# Nanobody contacts with a Memo-like protein

The target is a Memo-like protein from Digenea, or possibly one domain of it.

Target sequence: MFLTRNPFTIVPLVVGTLTPEIEAAYGEILAPYLADPETVFVISSDFCHWGRRFRFQYYDQADGEIWQSIEKLDLQGMNAIGSLDPEEFTAYLRKYGNTICGRRGISVLLNAIQKMNRDRSKSGHELRFLKYAQSSQCRSLDDSSVSYAAASLVTRH

Starting nanobody, numbered sequentially along the chain: QVQLQESGGGLVQAGGSLRLSCAVSGSNLTRLLMGWYRQAPGKQREFVASILRNGSTDYRDSVKGRFTISRDNAKNTVYLQMNSLKPEDTAVYYCNAMLEFEEEPGVLFLYWGQGTQVTVSS

A model of the two together, with the target as the first chain:
């Protein structure tokens, strides 16, 4: 993480298994902080955990090398998150089953954005910066990797 | 200086076809993913289709078999061929792209177009 010139406080949110209704309720709690210009939201998460030790070795050979198949899954997930619609991210998870460890925290933030937009007639948000990397490039069933991604969320006027 | 420009929207009767285009400008970049989303009045934006740099495609279930995403790398353009259109396909269609610049590997940029209106009359 590259620190800015200004000091900041980090409020980590760790969530367990939630229903869509509970995720939406937490979104209502977070919405006022999204309106605060002194608060920056950063979403970070490990994405695909791939390998025998993670008991997840999905590989579609039509995608090329294993690491390219992993990239496809992760890019599709990041694209769904970038839509800022919590239902689109939920549908992605149901369809592909990717091993994204931060999926609940992401869903809470997406619900907070949805609540914020309902409470303001013209306000909106966008993701502006995504970082993506794989810890290594898997090429055989003996390999393993963890992907990770991060984004910042900004308010548009 | 990256820009995404959609075109090809319009009014069409149910059962008809339209082809949307999205041109991407910029140099020294890799187009990792290009996609289409749509937003109907009073509804949230929803995924329609995507295509990765390796050619792999994905579709929303409700459009699979009717819509086809494709690209022309020589023209830096992605297309959405929409056949058998239904009134529920009425929406503003947005192109988006995940781009990686050669000088910053692993840093991704997500861009959206301004949208093009598609209206399907019954």
């Amino acid at each position: 993480m590259f620190l800015t010139r200004n000091p900041f406080t980090i409020v980590p949110l760790v969530v367990g298994t939630l229903t869509p209704e509970i995720e939406a309720a937490y979104g209502e709690i977070l919405a006022p902080y999204l309106a605060d210009p002194e608060t920056v939201f950063v979403i970070s998460s490990d994405f695909c955990h791939w390998g025998r030790r993670f008991r997840f070795q999905y590989y579609d050979q039509a995608d090329g090398e294993i690491w390219q198949s992993i990239e496809k899954l992760d890019l599709q997930g990041m694209n769904a998150i970038g839509s800022l619609d919590p239902e689109e991210f939920t549908a992605y998870l149901r369809k592909y089953g990717n091993t994204i460890c931060g999926r609940r925290g992401i869903s809470v933030l997406l619900n907070a954005i949805q609540k914020m937009n309902r409470d303001r007639s013209k306000s909106g948000h966008e993701l502006r910066f995504l970082k993506y990397a794989q810890s290594s490039q898997c090429r055989s069933l003996d390999d393993s990797s963890v992907s990770y991604a991060a984004a910042s969320l900004v308010t548009r006027h | 200086q990256v820009q995404l420009q959609e075109s090809g929207g319009g009014l069409v009767q149910a059962g008809g076809s339209l082809r949307l285009s999205c041109a991407v400008s910029g140099s020294n970049l890799t187009r990792l993913l290009m996609g289409w989303y749509r937003q109907a009045p009073g509804k949230q934006r929803e995924f329609v289709a995507s295509i990765l740099r390796n050619g792999s495609t994905d579709y929303r279930d409700s459009v699979k078999g009717r819509f086809t995403i494709s690209r022309d790398n020589a023209k830096n353009t992605v297309y959405l061929q929409m056949n058998s259109l239904k009134p529920e396909d009425t929406a503003v269609y947005y192109c988006n792209a995940m781009l990686e610049f050669e000088e910053e590997p692993g840093v991704l940029f997500l861009y959206w177009g301004q949208g093009t209106q598609v209206t399907v009359s019954s």

Every structure and outcome here is a computational prediction, and none has been confirmed by experiment.

## The three CDR loops

If Ser56Ala, Val107Pro and Phe109Trp are made in the starting nanobody, binding is predicted to be far poorer. In CDR2, Ser56 originally hydrogen-bonds to target Asp63 and rests against target Lys72, while Val107 and Phe109 in CDR3 only graze a target strand. The variant has no reliable placement, so its contacts cannot explain the loss. Proline restricts the backbone and may distort CDR3 beside that strand, but no change is tested alone.

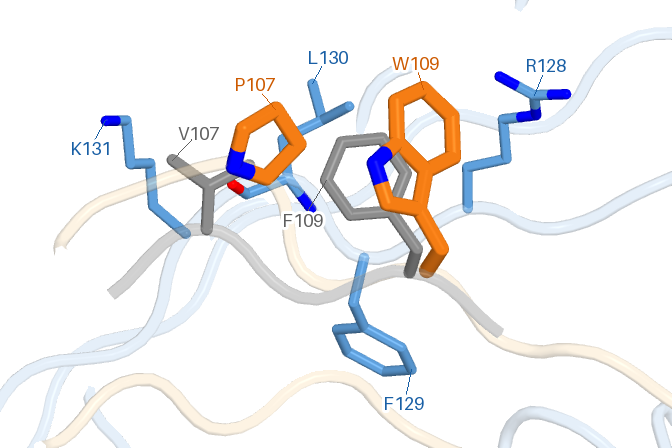
Val107Pro and Phe109Trp near target Arg128 to Lys131, with old side chains in gray, new ones in orange and target residues in blue. In every panel, a dashed line is a polar contact in that particular model; the text counts only contacts that most of the models share.

Against the starting design, Leu32Lys with Met98Leu is predicted to win on binding. In CDR1, Leu32 lies against target Leu75, whereas Lys32 forms a salt bridge with target Glu71, which the nanobody's Arg53 gives up. In CDR3, Leu98 keeps methionine's contact with target Asn79 and trades target Met78 for Leu75. The pair may divide the work well, with lysine meeting the acid and leucine covering the nonpolar surface. Both changes carry forward in the best design so far.

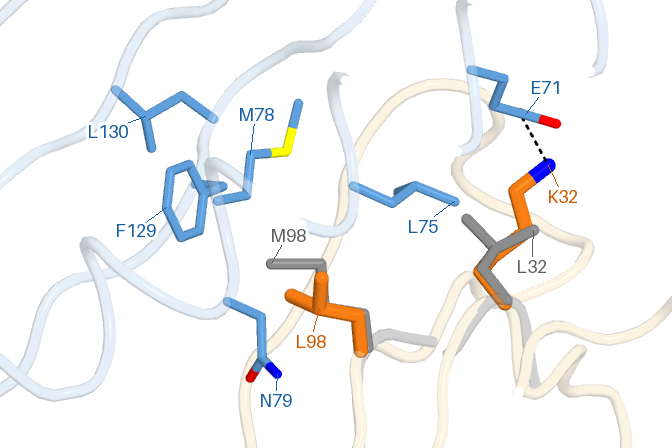
Met98Leu and Leu32Lys with target Glu71, Leu75, Met78 and Asn79.

## CDR2 and the target's helical face

Predicted binding with Asp58Tyr and Tyr59Lys worsens sharply. The nanobody's Asp58 makes a salt bridge with target Lys95 and a hydrogen bond to target Tyr96. Tyrosine loses both and instead lies against target Gln76 and Tyr96. Next door, Lys59 lacks the backbone hydrogen bond that Tyr59 makes to target Lys95. Removing an acid and adding a base near a target lysine probably spoils the charge match, even though the nanobody's Asp61 picks up a salt bridge to it.

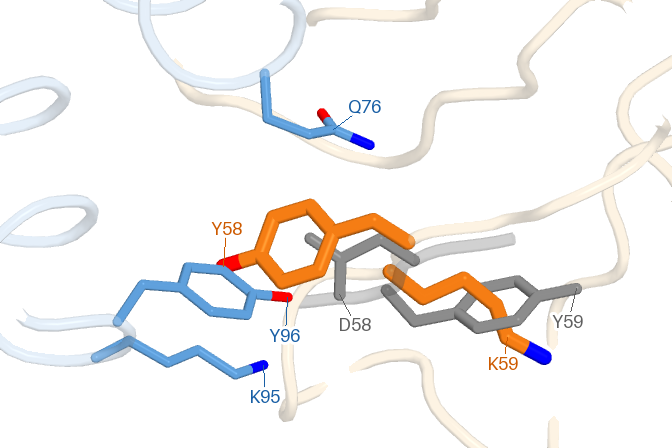
Asp58Tyr and Tyr59Lys beside target Gln76, Lys95 and Tyr96.

According to the structural model, combining Leu33Gln, Asp58Tyr and Asn96His greatly decreases binding. In the best design so far, Leu33 covers target Leu75 and Asn79, and Asn96 hydrogen-bonds to that same asparagine. The variant cannot be positioned with confidence. A polar residue at 33 and a bulkier ring at 96 may both disturb the fit around target Asn79, while position 58 again loses its charge.

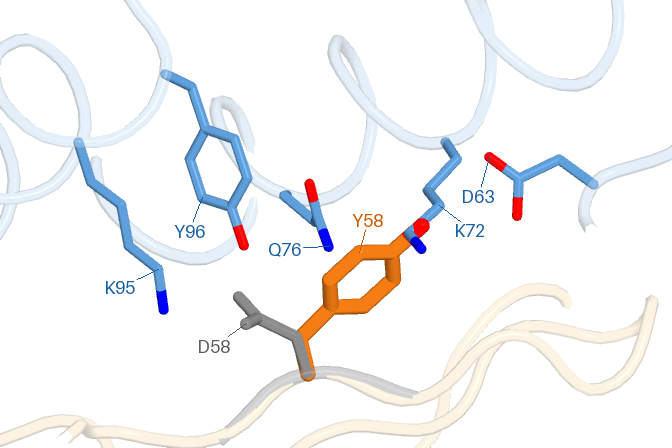
Asp58Tyr, with the variant laid onto the earlier design's pose, near target Gln76, Lys95 and Tyr96.

A design with Ser56Lys, Tyr59His and Leu108Phe is compared with the best design so far, and its predicted binding is judged much worse. Lys56 reaches target Asp60 for a salt bridge, but the hydrogen bonds from nanobody positions 54 and 56 to target Asp63 disappear. His59 loses the backbone bond to target Lys95. In CDR3, Phe108 extends leucine's contact with target Met78 to Leu75 and Tyr132, so the damage more plausibly lies in CDR2.

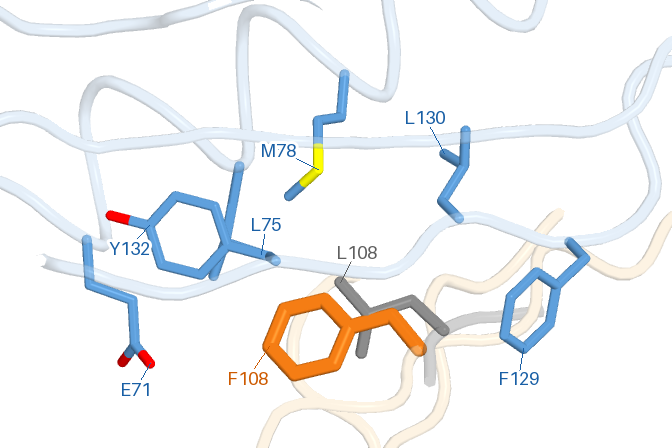
Leu108Phe among target Leu75, Met78, Phe129 and Tyr132.

## The target strand and the CDR2 tip

If Ser56Gly, Phe101Tyr and Val107Thr are made, binding is expected to be comparable. Gly56 gives up serine's hydrogen bond to target Asp63 and its packing against target Lys72. Position 101 makes no lasting contact with either ring. Thr107, shaped like valine but bearing a hydroxyl, stays against target Leu130 and adds a hydrogen bond to its backbone. The gain and loss may cancel, or both may be minor. These changes are not kept.

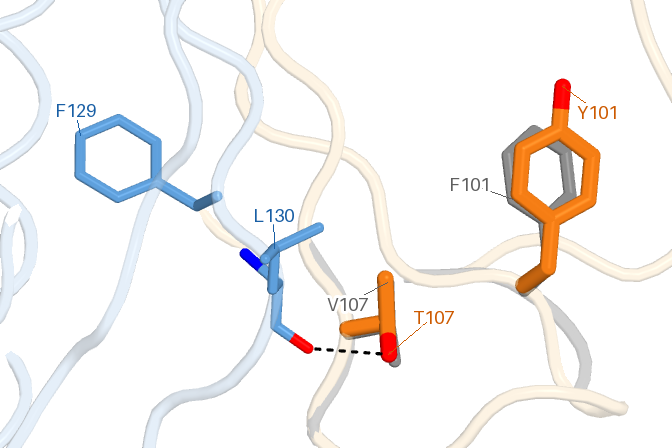
Val107Thr and Phe101Tyr, shown with target Phe129 and Leu130.

Against the best design so far, Asn96Val with Val107Ile is predicted to lose heavily on binding. Valine cannot supply the side-chain hydrogen bond that Asn96 makes to target Asn79, while isoleucine adds just one carbon where Val107 meets target Leu130. No dependable complex emerges, so the cause is uncertain. Still, both designs that replace Asn96 end this way, which suggests that its small amide matters.

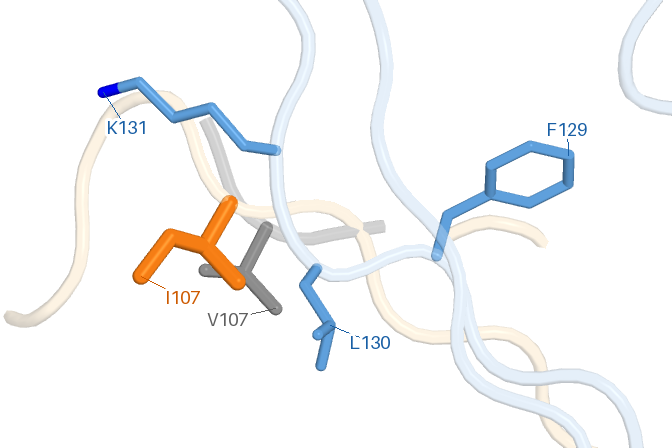
Val107Ile beside target Phe129, Leu130 and Lys131.

Modelled binding with Lys32Gln and Val107Ala worsens. Neutral Gln32 loses the salt bridge to target Glu71 and finds no steady partner. Ala107 only brushes target Phe129 and Leu130, having neither valine's bulk nor a hydroxyl to reach the backbone. The result fits a useful role for positive charge at 32, although either change could contribute.

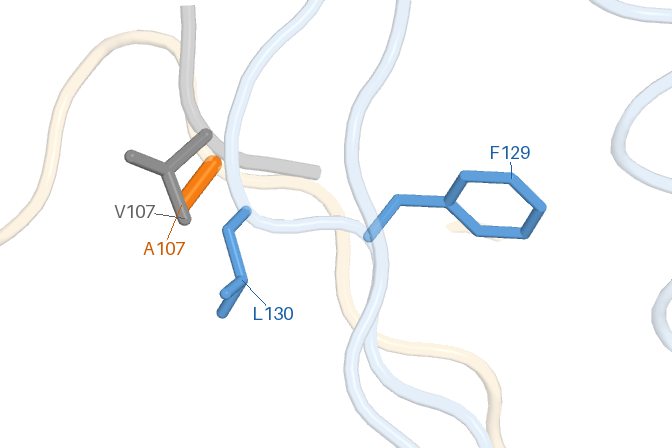
Val107Ala next to target Phe129 and Leu130.

According to the structural model, Asn54Thr with Ser56Gly leaves binding essentially unaffected. The nanobody's Asn54 and Ser56 both hydrogen-bond to target Asp63, the former through the target's backbone. Afterwards Thr54 merely skims target Gln68, and Gly56 makes only glancing contact with target Asp63 and Lys72. These bonds appear dispensable, perhaps because water can replace them at little cost. The best design so far stays as it is.

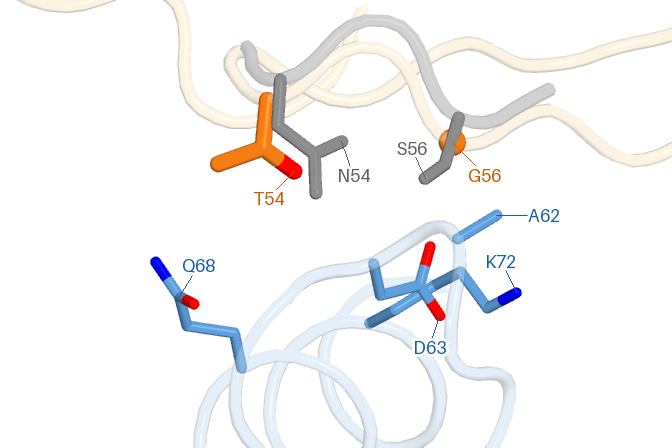
Ser56Gly and Asn54Thr near target Asp63, Gln68 and Lys72.

## Packing around target Leu75 and Met78

The design with Leu52Pro, Gly106Asp and Leu108Phe is judged about equivalent in predicted binding to the best design so far. Pro52 rests on target Lys72 as leucine does. Asp106 preserves glycine's backbone pairing with target Tyr132 and also touches target Lys131. Phe108 spreads across target Leu75, Met78 and Tyr132 and pairs its backbone with target Phe129. The added contacts bring no clear gain, possibly because others are lost, including the packing of framework Tyr37 against target Asn79. None of the changes carries forward.

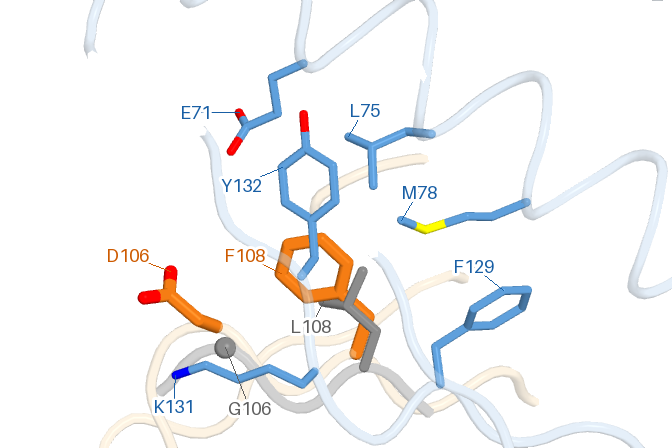
Leu108Phe and Gly106Asp with target Leu75, Met78, Phe129, Lys131 and Tyr132.

If Tyr59Val, Leu108Tyr and Leu110Ser are made, binding is expected to be much poorer. Beforehand, the backbone of Tyr59 bonds to target Lys95, Leu108 meets target Met78, and Leu110 lies over target Gly82. The model gives no trustworthy arrangement afterwards. A glycine in a helix leaves a shallow hollow that leucine can fill, so small, polar serine may suit it badly, but the three effects cannot be separated.

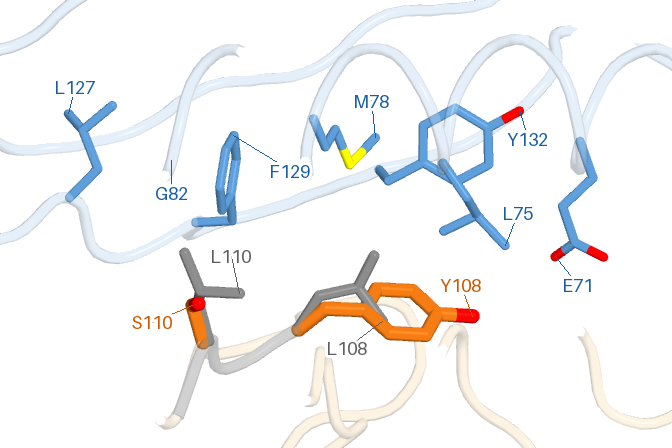
Leu108Tyr and Leu110Ser, with the variant laid onto the earlier design's pose, near target Met78, Gly82 and Tyr132.

Against the best design so far, the combination of Leu98Phe, Leu108Ile and Phe109Ile loses by a wide margin on computed binding. Phe98 adds target Met78 and Phe129 to leucine's contacts, while Ile108 leaves target Met78 for Leu75 and Tyr132. Along the strand, Ile109 loses the ring's packing against target Arg128, and the nanobody's Val107 comes away from target Leu130. One reading is that the large ring at 98 crowds its neighbors, though the two branched isoleucines could also shift the loop.

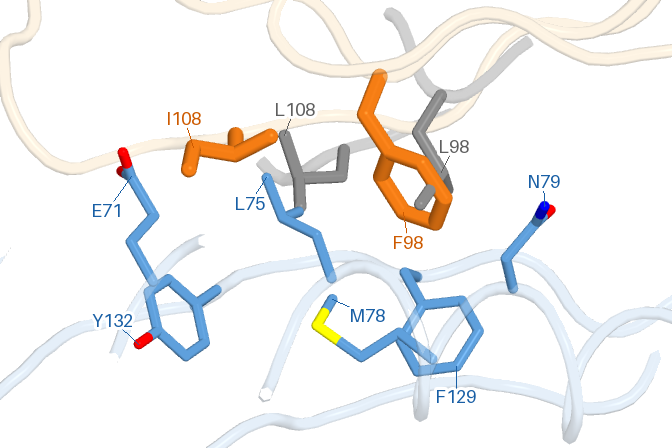
Leu98Phe and Leu108Ile among target Leu75, Met78, Asn79, Phe129 and Tyr132.

Predicted binding with Leu33Gln, Ser56Lys and Pro105Thr worsens greatly. Pro105 has no stable target contact to lose, but Leu33 sits against target Leu75 and Asn79, and Ser56 lies by target Asp63 and Lys72. The variant's position is too uncertain to read new contacts. Glutamine may cover the helix poorly, and a long, charged lysine may not fit where serine and glycine do. Each has already appeared in another design that fares badly.

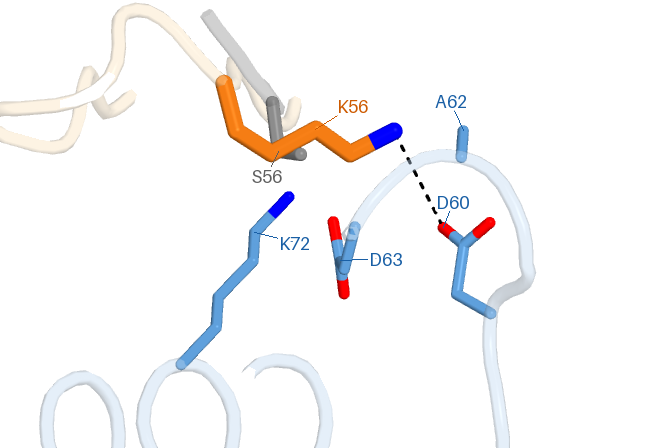
Ser56Lys near target Asp60, Asp63 and Lys72.

## The polar patches at target Glu71 and Lys95

According to the structural model, combining Leu52Val, Arg53Tyr and Val107Ser increases binding. Val52 keeps leucine's contact with target Lys72. Arg53 has had no steady partner since Lys32 took over target Glu71, whereas Tyr53 hydrogen-bonds to that glutamate and lies against both it and target Leu75. A ring tipped with a hydroxyl seems well suited to this border between charged and nonpolar surface. Ser107 exchanges packing against target Leu130 for a hydrogen bond to its backbone, and the nanobody's Leu98 gains contact with target Met78. The credit cannot be divided, and all three changes join Lys32 and Leu98 in the best design so far.

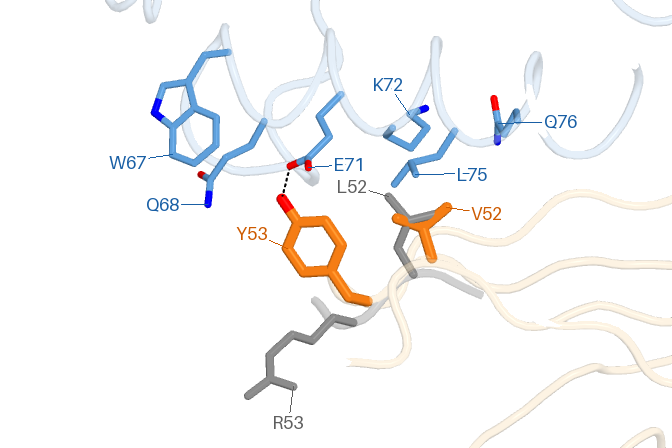
Arg53Tyr and Leu52Val beside target Glu71, Lys72 and Leu75.

A design with Asp58Tyr and Pro105Asp is compared with this new best, and its predicted binding is judged worse. Position 105 only grazes target Lys131 in either form. Tyr58 lies against target Lys72, Gln76 and Tyr96 but forfeits aspartate's salt bridge to target Lys95 and hydrogen bond to target Tyr96. The nanobody's Asp61 again bridges to that lysine, apparently without making up the loss. All three designs containing Asp58Tyr fall behind, suggesting that well-placed polar contacts are worth more here than broader packing.

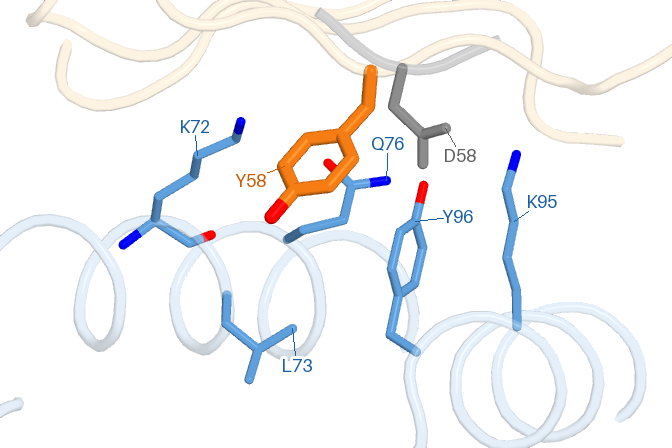
Asp58Tyr among target Lys72, Gln76, Lys95 and Tyr96.

## CDR1 and CDR3 around target Asn79

If Leu33Trp and Leu98Phe are made, binding is predicted to be far poorer. Trp33 retains contact with target Leu75 and Asn79 but loses Gln76, and Phe98 adds target Leu75 to its partners. Around them, the nanobody's Lys32 and Tyr53 both come off target Leu75, and its Leu108 comes off target Met78. The larger rings probably take up space at their neighbors' expense.

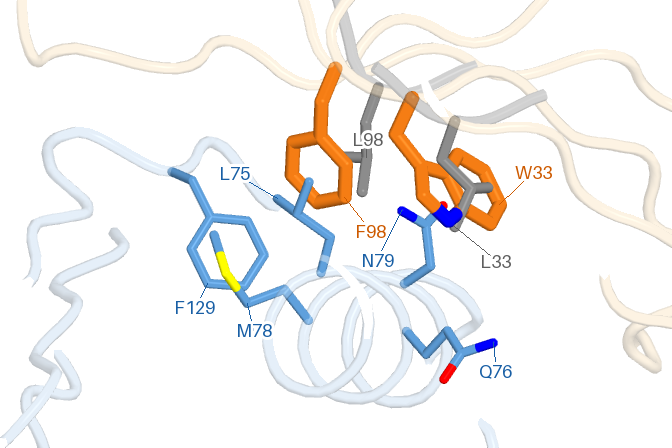
Leu98Phe and Leu33Trp with target Leu75, Gln76, Met78, Asn79 and Phe129.

Against the best design so far, the combination of Tyr53Lys, Leu98Phe and Leu108Pro is predicted to lose badly on binding. Lys53 keeps none of tyrosine's contacts with target Glu71 and Leu75. Phe98 trades target Phe129 for Leu75, and the nanobody's Leu33 loses target Gln76 and Asn79. Pro108 shifts from target Met78 to Arg128 and Leu130 and drops the backbone bond to target Phe129, plausibly because proline has no amide hydrogen to donate. Any of these disruptions could contribute, and the changes are not kept.

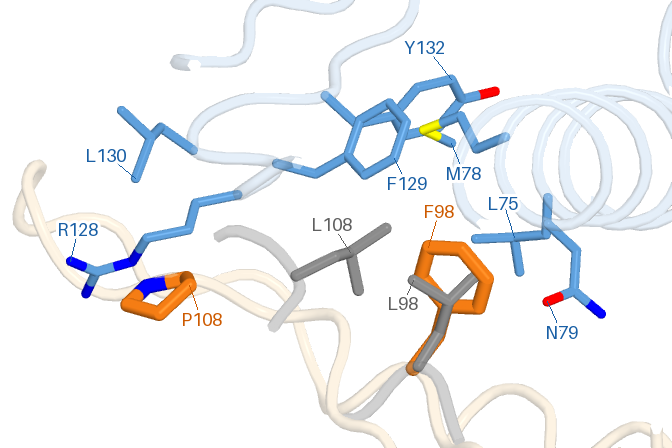
Leu98Phe and Leu108Pro near target Leu75, Met78, Arg128, Phe129 and Leu130.

## The whole interface

The best design overall carries Leu32Lys, Leu52Val, Arg53Tyr, Met98Leu and Val107Ser. It is predicted to bind better than the starting nanobody, and its interface is modelled with confidence.

Final sequence: QVQLQESGGGLVQAGGSLRLSCAVSGSNLTRKLMGWYRQAPGKQREFVASIVYNGSTDYRDSVKGRFTISRDNAKNTVYLQMNSLKPEDTAVYYCNALLEFEEEPGSLFLYWGQGTQVTVSS

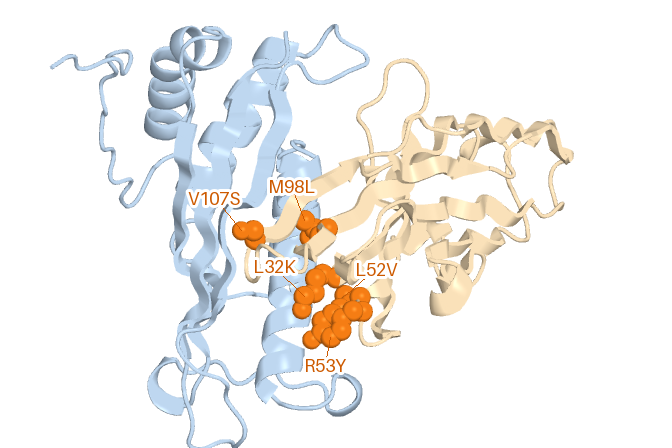
The final complex, with the target in pale blue, the nanobody in pale orange and side chains that differ from the start as orange spheres.

The predictions favor medium-sized nonpolar side chains over the target helix that carries Leu75, Met78, Asn79 and Gly82. Nanobody leucines at 33, 98, 108 and 110 cover this surface, with Asn96 and Tyr37 hydrogen-bonding to target Asn79. Around it they favor complementary polar groups: nanobody Lys32 and Tyr53 at target Glu71, and nanobody Asp58 with an intact Tyr59 at target Lys95. Framework Arg60, never varied, pairs with target Glu88. CDR3 runs along the target strand, pairing backbones with target Phe129 and Tyr132, placing a small hydroxyl at 107 toward target Leu130 and resting Phe109 on target Arg128.

Some positions look tolerant, since the nanobody accepts proline or valine at 52, threonine at 54, glycine at 56 and phenylalanine at 108 in at least one combination. Every design alters several residues, so each preference is an inference. With that limit, the predictions favor avoiding large rings at 33 and 98, glutamine at 33, lysine at 56, proline at 107 or 108, and replacement of Asp58, Tyr59 or Asn96.